# Fitting a nanobody to a Sphingomonas EthD family reductase

The surface this nanobody covers on its target, an EthD family reductase from Sphingomonas, is built from helices, adjoining loops and a few strand residues. Every structure and binding effect described here is computed, not measured.

Target: MAILSLHYRMPEDGTFDFDYYTSEHLRLVQRIWGPLLTQVQVLKGVAAPGSQANPDFALITLLHFASDADLTSALAHPEAGSLQQDIANFSPVLPAMQFNSELAG

Starting nanobody: QVQLQESGGGLVQPGGSLRLSCAASGTDINYNPMGWYRQAPGKERELVASILLFGYPIYAESVEGRFTISRDNVKNTLYLQMNSLKPEDTAMYYCRDEKTKSWGQGTQVTVSS

A model of the two together, with the target as the first chain:
């Protein structure tokens, strides 16, 4: 099991387009990577209880693959660049990308 | 159309270094998976290194630690820095745009004492 995580920092001016992400970007992800994905989790950042401070990250997406080979195939997909290009439609900055394994269920 | 032109090959002694370049036109390599392949006489063409989404590099085990793939998005050029060259690295080296499936013409690397 392999997990690719994408961490989108909250923009300084707060301009992250959550609606575009959930309606258009995820549709593109499913179209390009759907055959390789086993699960997609999308976490919207929220303020801590009792806090008015913006969270550090607007959005964290966890993309699950059956194997490291499937994850590599996703990154190597001929159309994967379209996912990177689409980011400008909802985030002013590129996400940090991290490779993960599940430490505990 | 897509054109890929390799350069930088040559004759070098074992332990030496070369930097290969692949100038691209008709494609934006910033968003395409790109690869360096090599083919020695009598052998199949094999992947040497790839640069994937967000610039993530992958290397064949035989070259990891010695070769570095990179790209310059402004110049639209892919590079392969080859250090600690061995006679076994002797081959014709090709760059490939994995999205368009286009190949360059190749550049010869010969490692010989």
């Amino acid at each position: 099991m392999a997990i690719l995580s994408l961490h989108y920092r909250m923009p300084e001016d707060g301009t992250f387009d959550f609606d575009y992400y959930t309606s258009e970007h995820l549709r593109l992800v499913q179209r390009i990577w759907g055959p390789l994905l086993t699960q997609v989790q999308v976490l919207k950042g929220v303020a801590a209880p009792g806090s008015q401070a913006n969270p550090d990250f607007a959005l964290i997406t966890l993309l699950h693959f059956a194997s490291d080979a499937d994850l590599t195939s996703a990154l190597a997909h001929p159309e994967a660049g379209s996912l990177q290009q689409d980011i400008a439609n909802f985030s002013p900055v590129l996400p940090a990308m991290q490779f993960n394994s599940e430490l505990a269920g | 159309q897509v054109q890929l032109q390799e350069s930088g090959g040559g004759l070098v002694q074992p332990g030496g270094s070369l930097r290969l370049s692949c100038a691209a036109s008709g494609t934006d390599i910033n968003y395409n998976p790109m690869g360096w392949y090599r083919q020695a006489p009598g052998k199949e063409r094999e992947l040497v290194a790839s640069i994937l989404l967000f610039g993530y590099p992958i290397y064949a085990e035989s070259v990891e630690g010695r070769f570095t793939i990179s790209r310059d998005n402004v110049k639209n050029t892919l590079y392969l820095q080859m250090n600690s060259l061995k006679p076994e690295d002797t081959a014709m080296y090709y760059c490939r745009d994995e999205k368009t499936k286009s190949w360059g013409q190749g550049t010869q690397v010969t490692v010989s004492s």

Numbering runs sequentially along each chain, with no antibody scheme. Each variant is built on and compared with the baseline, the best design so far.

## F54->Y

Problem: The binder's F54, in CDR2, packs against target Q84, I87, P95 and M97, and its backbone hydrogen-bonds to Q84. Which way does predicted affinity move with F54->Y?

Solution: Sharply downward. Y54 adds contact with target L6 but loses the hydrogen bond, and binder P33 leaves target P78. This largely nonpolar site probably accommodates the extra hydroxyl poorly.

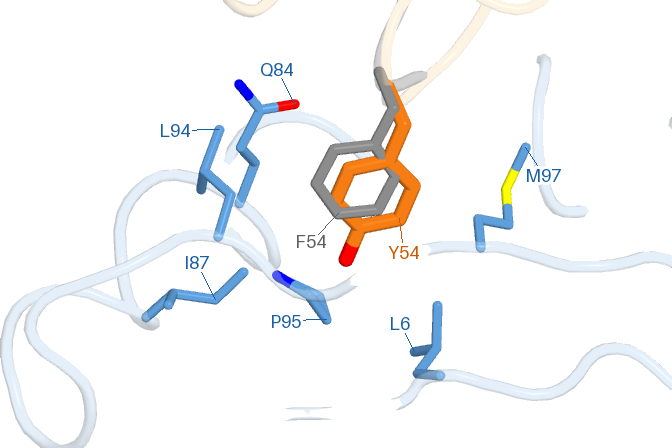
F54->Y beside target L6, Q84, I87 and M97, with the old side chain gray, the new one orange and target residues blue. Only one of the repeated predictions is pictured each time, with dashes for its possible hydrogen bonds; the text goes by what most predictions agree on, which may be fewer bonds.

## F54->Y, E98->N and K99->T

Problem: In CDR3, binder E98 grazes target P78, while K99 packs on P78 and forms a salt bridge with E79. Would you keep or drop a variant combining F54->Y, E98->N and K99->T?

Solution: Drop it; predicted binding suffers. N98 and T99 hydrogen-bond to the backbone of target A76 and P78, respectively, but the salt bridge and position 54's hydrogen bond disappear. The tyrosine, unfavorable alone, is a plausible cause.

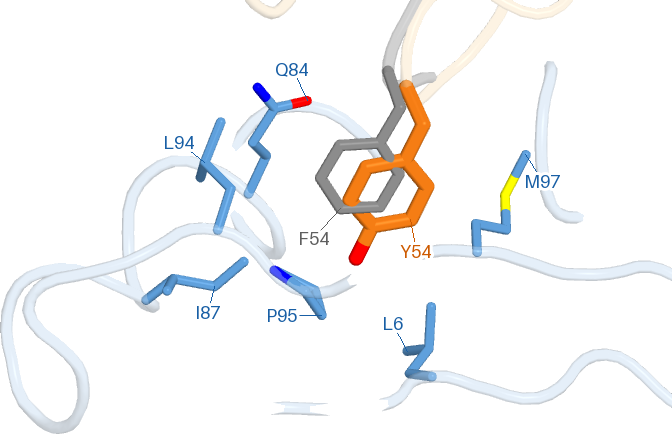
F54->Y in the combined variant, near target Q84, I87, P95 and M97.

## Y31->S

Problem: Binder Y31, in CDR1, lies against target G81, Q84 and Q85. Does Y31->S make the nanobody less effective in the model?

Solution: Yes, much less. S31 hydrogen-bonds to Q85, but the ring's packing is gone, as are binder P33's contact with target P78 and binder K99's salt bridge. A small polar group apparently cannot replace a broad ring on this helix.

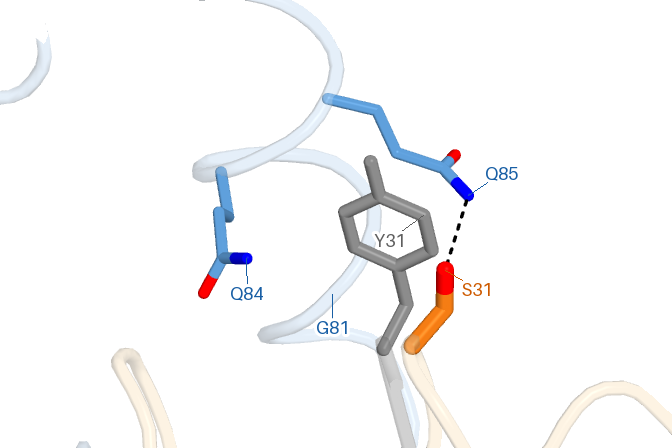
Y31->S beside target G81, Q84 and Q85.

## L53->A, F54->Y and I58->Y

Problem: In CDR2, binder L53 packs on target W33, L75 and A80 and shares a backbone hydrogen bond with L75. F54's neighbors include target Q84 and M97, and I58 brushes target T72. In short, what is the expected effect of L53->A, F54->Y and I58->Y?

Solution: They are expected to diminish binding. A53 keeps the backbone bond but loses W33. Y54 now touches W33 instead of target I87 and P95, and Y58 finds no lasting partner. Lost nonpolar packing may matter, though the mutations' effects cannot be separated.

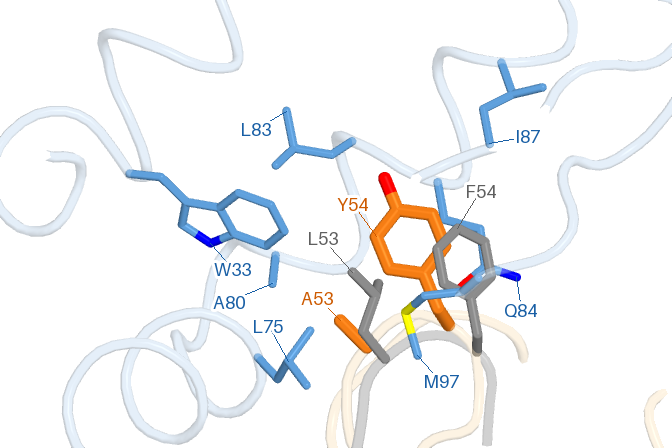
L53->A and F54->Y among target W33, L75, Q84 and M97.

## L52->F

Problem: Binder L52, in CDR2, rests on target L75 and A76. How would L52->F change the interaction?

Solution: It is predicted to weaken it. F52 touches the same residues, but binder L53 loses its backbone bond to L75 and binder P33 leaves target P78. The larger ring may nudge the loop out of place.

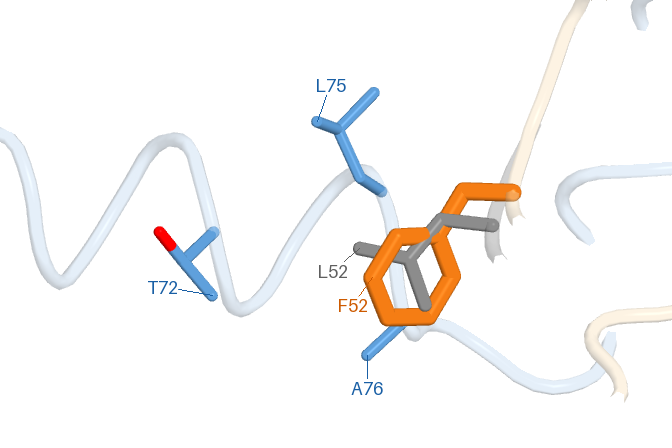
L52->F beside target T72, L75 and A76.

## L52->Q, L53->Q and F54->Y

Problem: Binder L52, L53 and F54 cover a largely nonpolar patch that includes target W33, L75, A76 and M97. With L52->Q, L53->Q and F54->Y, would the nanobody hold on more firmly?

Solution: No, far less firmly, according to the prediction. No reliable binding pose emerges, so new contacts cannot be read. Making this whole stretch more polar probably mismatches the patch.

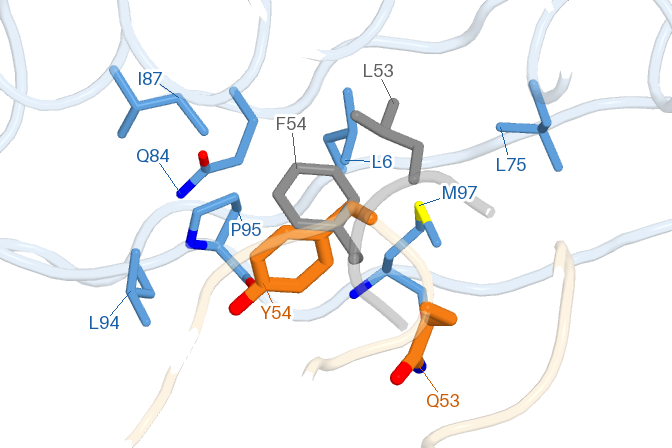
L53->Q and F54->Y near target L75, Q84, I87 and M97.

## Y31->K

Problem: Binder Y31 covers target G81, Q84 and Q85. Where does predicted affinity go with Y31->K?

Solution: Steeply downward, and the nanobody's placement becomes uncertain. A flexible, charged lysine is probably a poor substitute for a flat ring over these uncharged residues.

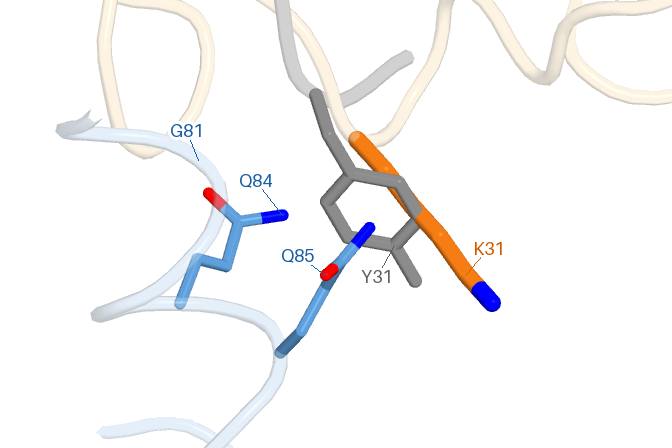
Y31->K with target G81, Q84 and Q85.

## L53->F

Problem: Binder L53 sits against target W33, L75 and A80. Is L53->F one to keep or drop?

Solution: Keep it; predicted binding improves, and this becomes the baseline. F53 preserves those contacts and the backbone bond to L75 while also reaching target Q84 and M97. The ring seems to fill space that leucine leaves empty.

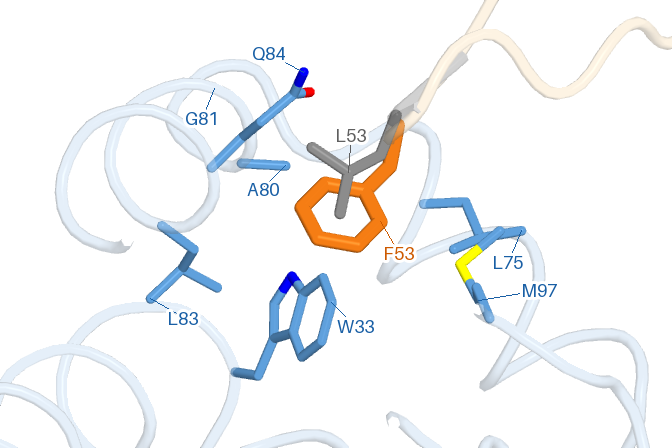
L53->F among target W33, L75, A80, Q84 and M97.

## Y31->D

Problem: Binder Y31 still packs along the target helix at G81, Q84 and Q85. Does Y31->D leave the nanobody less effective?

Solution: Yes, far less in the model. D31 touches G81 and Q85 and hydrogen-bonds to Q84 and Q85, while binder P33 loses target P78. The new bonds probably fail to repay the loss of the ring and the cost of stripping water from a charge.

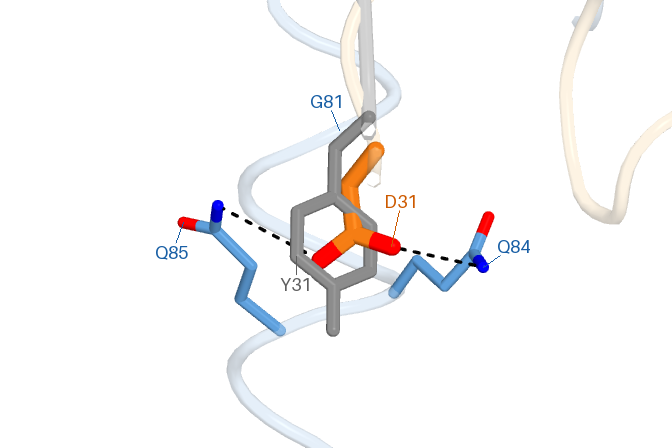
Y31->D next to target G81, Q84 and Q85.

## Y56->F

Problem: In this baseline, binder Y56 of CDR2 packs on target L75 and F99. Briefly, what should we expect from Y56->F?

Solution: It is expected to diminish binding greatly, leaving no trustworthy pose. Only a hydroxyl is removed, and tyrosine's packing contacts do not explain why that matters so much.

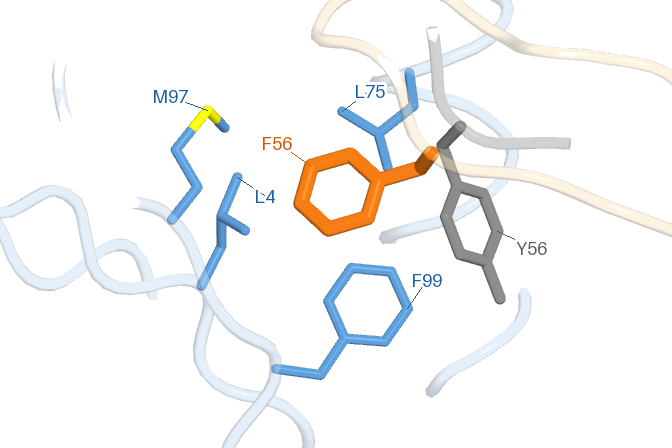
Y56->F near target L75, M97 and F99.

## E98->A

Problem: Binder E98 only skims target P78. What would E98->A do to the interaction?

Solution: It would strengthen it, by the prediction, and the baseline now includes A98. Alanine also just skims P78, so contacts do not explain the gain. Removing a bulky charged group from the interface's edge may help.

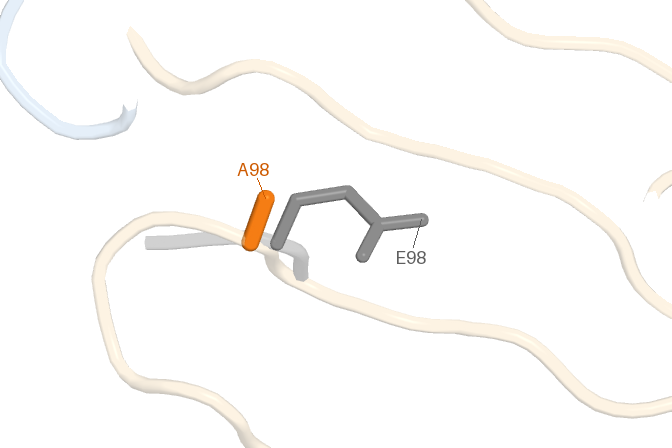
E98->A, with no target residue close enough to be drawn.

## K99->H

Problem: Binder K99 packs on target P78 and pairs its charge with E79. Would K99->H give a firmer hold?

Solution: No, the predicted hold is about as firm as before, and K99 stays. H99 trades those interactions for a hydrogen bond to P78's backbone, and binder P33 loses P78. The salt bridge appears replaceable.

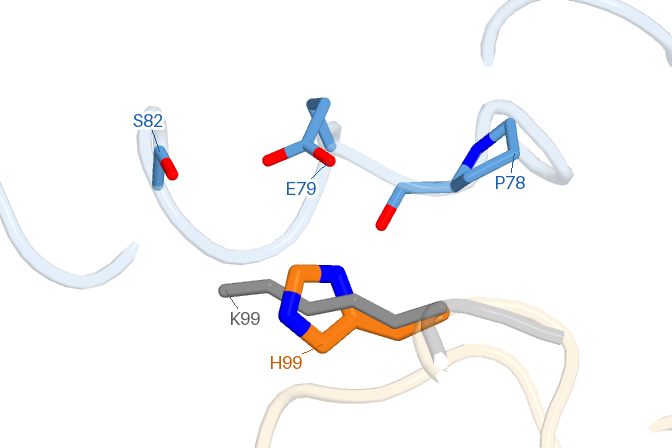
K99->H beside target P78, E79 and S82.

## A98->R

Problem: Binder A98 makes only glancing contact with target P78. In which direction does A98->R move predicted affinity?

Solution: Downward. R98 merely brushes target A76 and P78. Since alanine outperforms both glutamate and arginine, a long charged side chain of either sign seems unhelpful here.

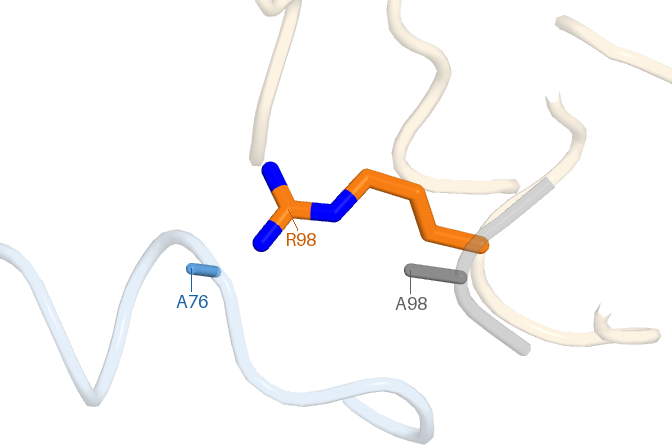
A98->R near target A76.

## L52->R

Problem: Binder L52 packs against target L75 and A76. Would you keep L52->R or drop it?

Solution: Drop it; predicted binding suffers badly, and no dependable pose is found. Arginine probably brings too much bulk and an unpaired charge to a snug nonpolar contact.

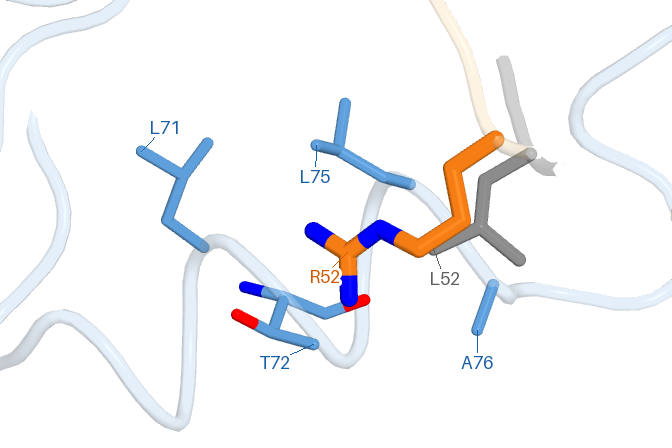
L52->R laid onto the earlier design's pose, beside target L71, T72, L75 and A76.

## F54->L

Problem: Binder F54 contacts target Q84, I87, P95 and M97. Does F54->L make the nanobody less effective?

Solution: No, it is predicted to be more effective, and L54 joins the baseline. It keeps the backbone bond to Q84 and packs on Q84 and M97, which binder Y56 now also reaches. Binder P33's contact with target P78 and binder K99's salt bridge lapse. A smaller nonpolar side chain may let CDR2 settle better, consistent with tyrosine's poor showing.

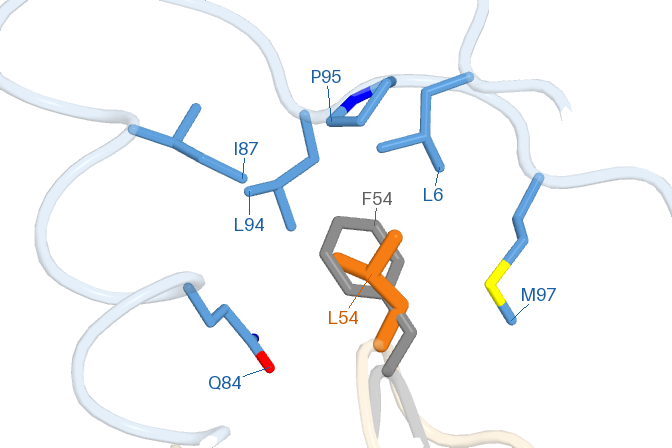
F54->L among target Q84, I87, P95 and M97.

## P33->W

Problem: Binder P33, in CDR1, rests on target A76. What effect is expected from P33->W?

Solution: It is expected to diminish binding severely, with no convincing pose. Tryptophan may be too large for the gap, and losing proline's rigidity may also reshape the loop.

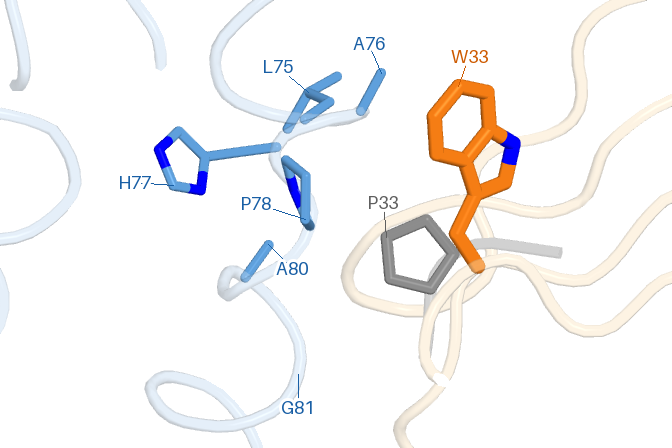
P33->W near target L75, A76, H77 and P78.

## F53->Y, P57->K and A98->G

Problem: Binder F53 now packs on target W33, L75, A80, L83, Q84 and M97. Binder P57, in CDR2, has no persistent target contact, and A98 grazes target P78. How would F53->Y, P57->K and A98->G change the interaction?

Solution: They are predicted to strengthen it, and all three enter the baseline. Y53 keeps phenylalanine's contacts, including the backbone bond to L75. K57 has no steady partner, and G98 still grazes P78. These unchanged contacts do not explain the gain, and no single mutation can be credited.

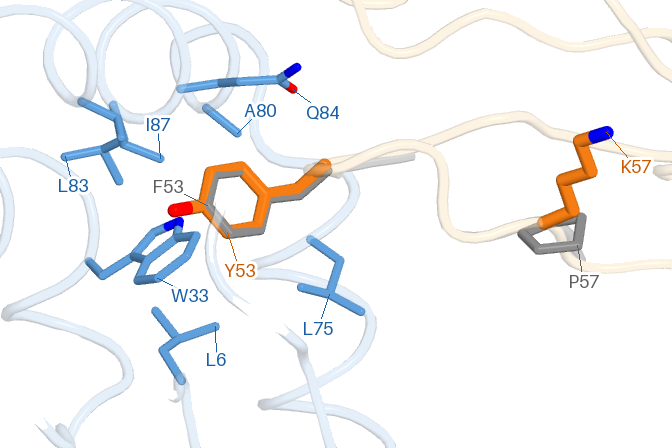
F53->Y and P57->K, with target W33, L75, A80, L83 and Q84.

## Y31->H, L52->R and I58->V

Problem: Binder Y31 covers target G81, Q84 and Q85, L52 rests on target L75 and A76, and I58 brushes target T72. Would Y31->H, L52->R and I58->V tighten the hold?

Solution: No, the predicted hold is far looser, and the pose is unresolved. L52->R, very unfavorable alone, could account for this, so the other mutations cannot be judged individually.

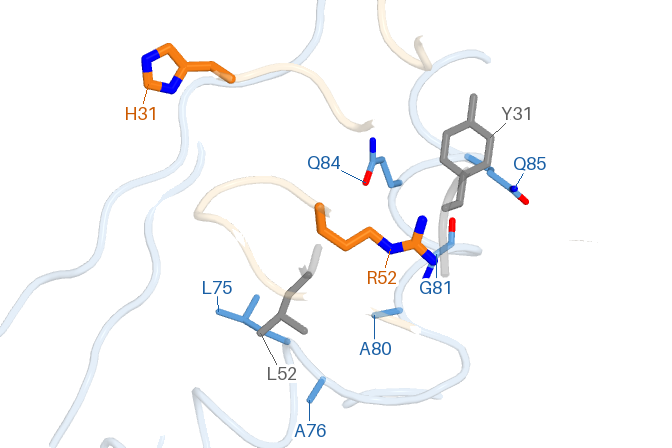
Y31->H and L52->R near target L75, A76, G81, Q84 and Q85.

## What this target wants from a binder

The best design carries L53->Y, F54->L, P57->K and E98->G relative to the start. It is predicted to bind far better, and its interface is modelled with confidence.

Best design: QVQLQESGGGLVQPGGSLRLSCAASGTDINYNPMGWYRQAPGKERELVASILYLGYKIYAESVEGRFTISRDNVKNTLYLQMNSLKPEDTAMYYCRDGKTKSWGQGTQVTVSS

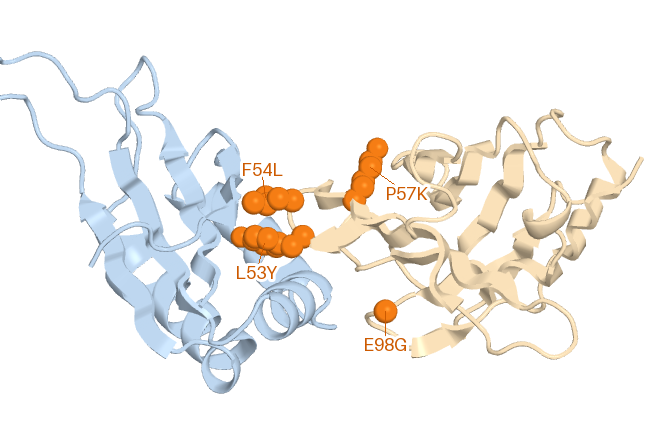
The whole final complex, with the target pale blue, the binder pale orange and side chains that differ from the start as orange spheres.

The predictions favor an interface carried by nonpolar and aromatic packing from CDR2. Binder position 52 suits leucine against target L75 and A76. Position 53 suits an aromatic ring among target W33, L75, A80, L83, Q84 and M97. Position 54 prefers leucine, which in the best design touches target Q84, P95 and M97. The backbones of binder 53 and 54 hydrogen-bond to target L75 and Q84, and position 56 favors tyrosine over target L75, M97 and F99.

In CDR1, the predictions favor keeping Y31 on the target helix and the compact P33 against target A76. In CDR3, they favor a small residue at 98, while the salt bridge from 99 looks optional.

They argue against larger or charged residues at binder 52, tyrosine at 54, phenylalanine at 56, tryptophan at 33 and long charged side chains at 98. They also discourage trading the ring at 31 for serine, lysine or aspartate, even when new hydrogen bonds result.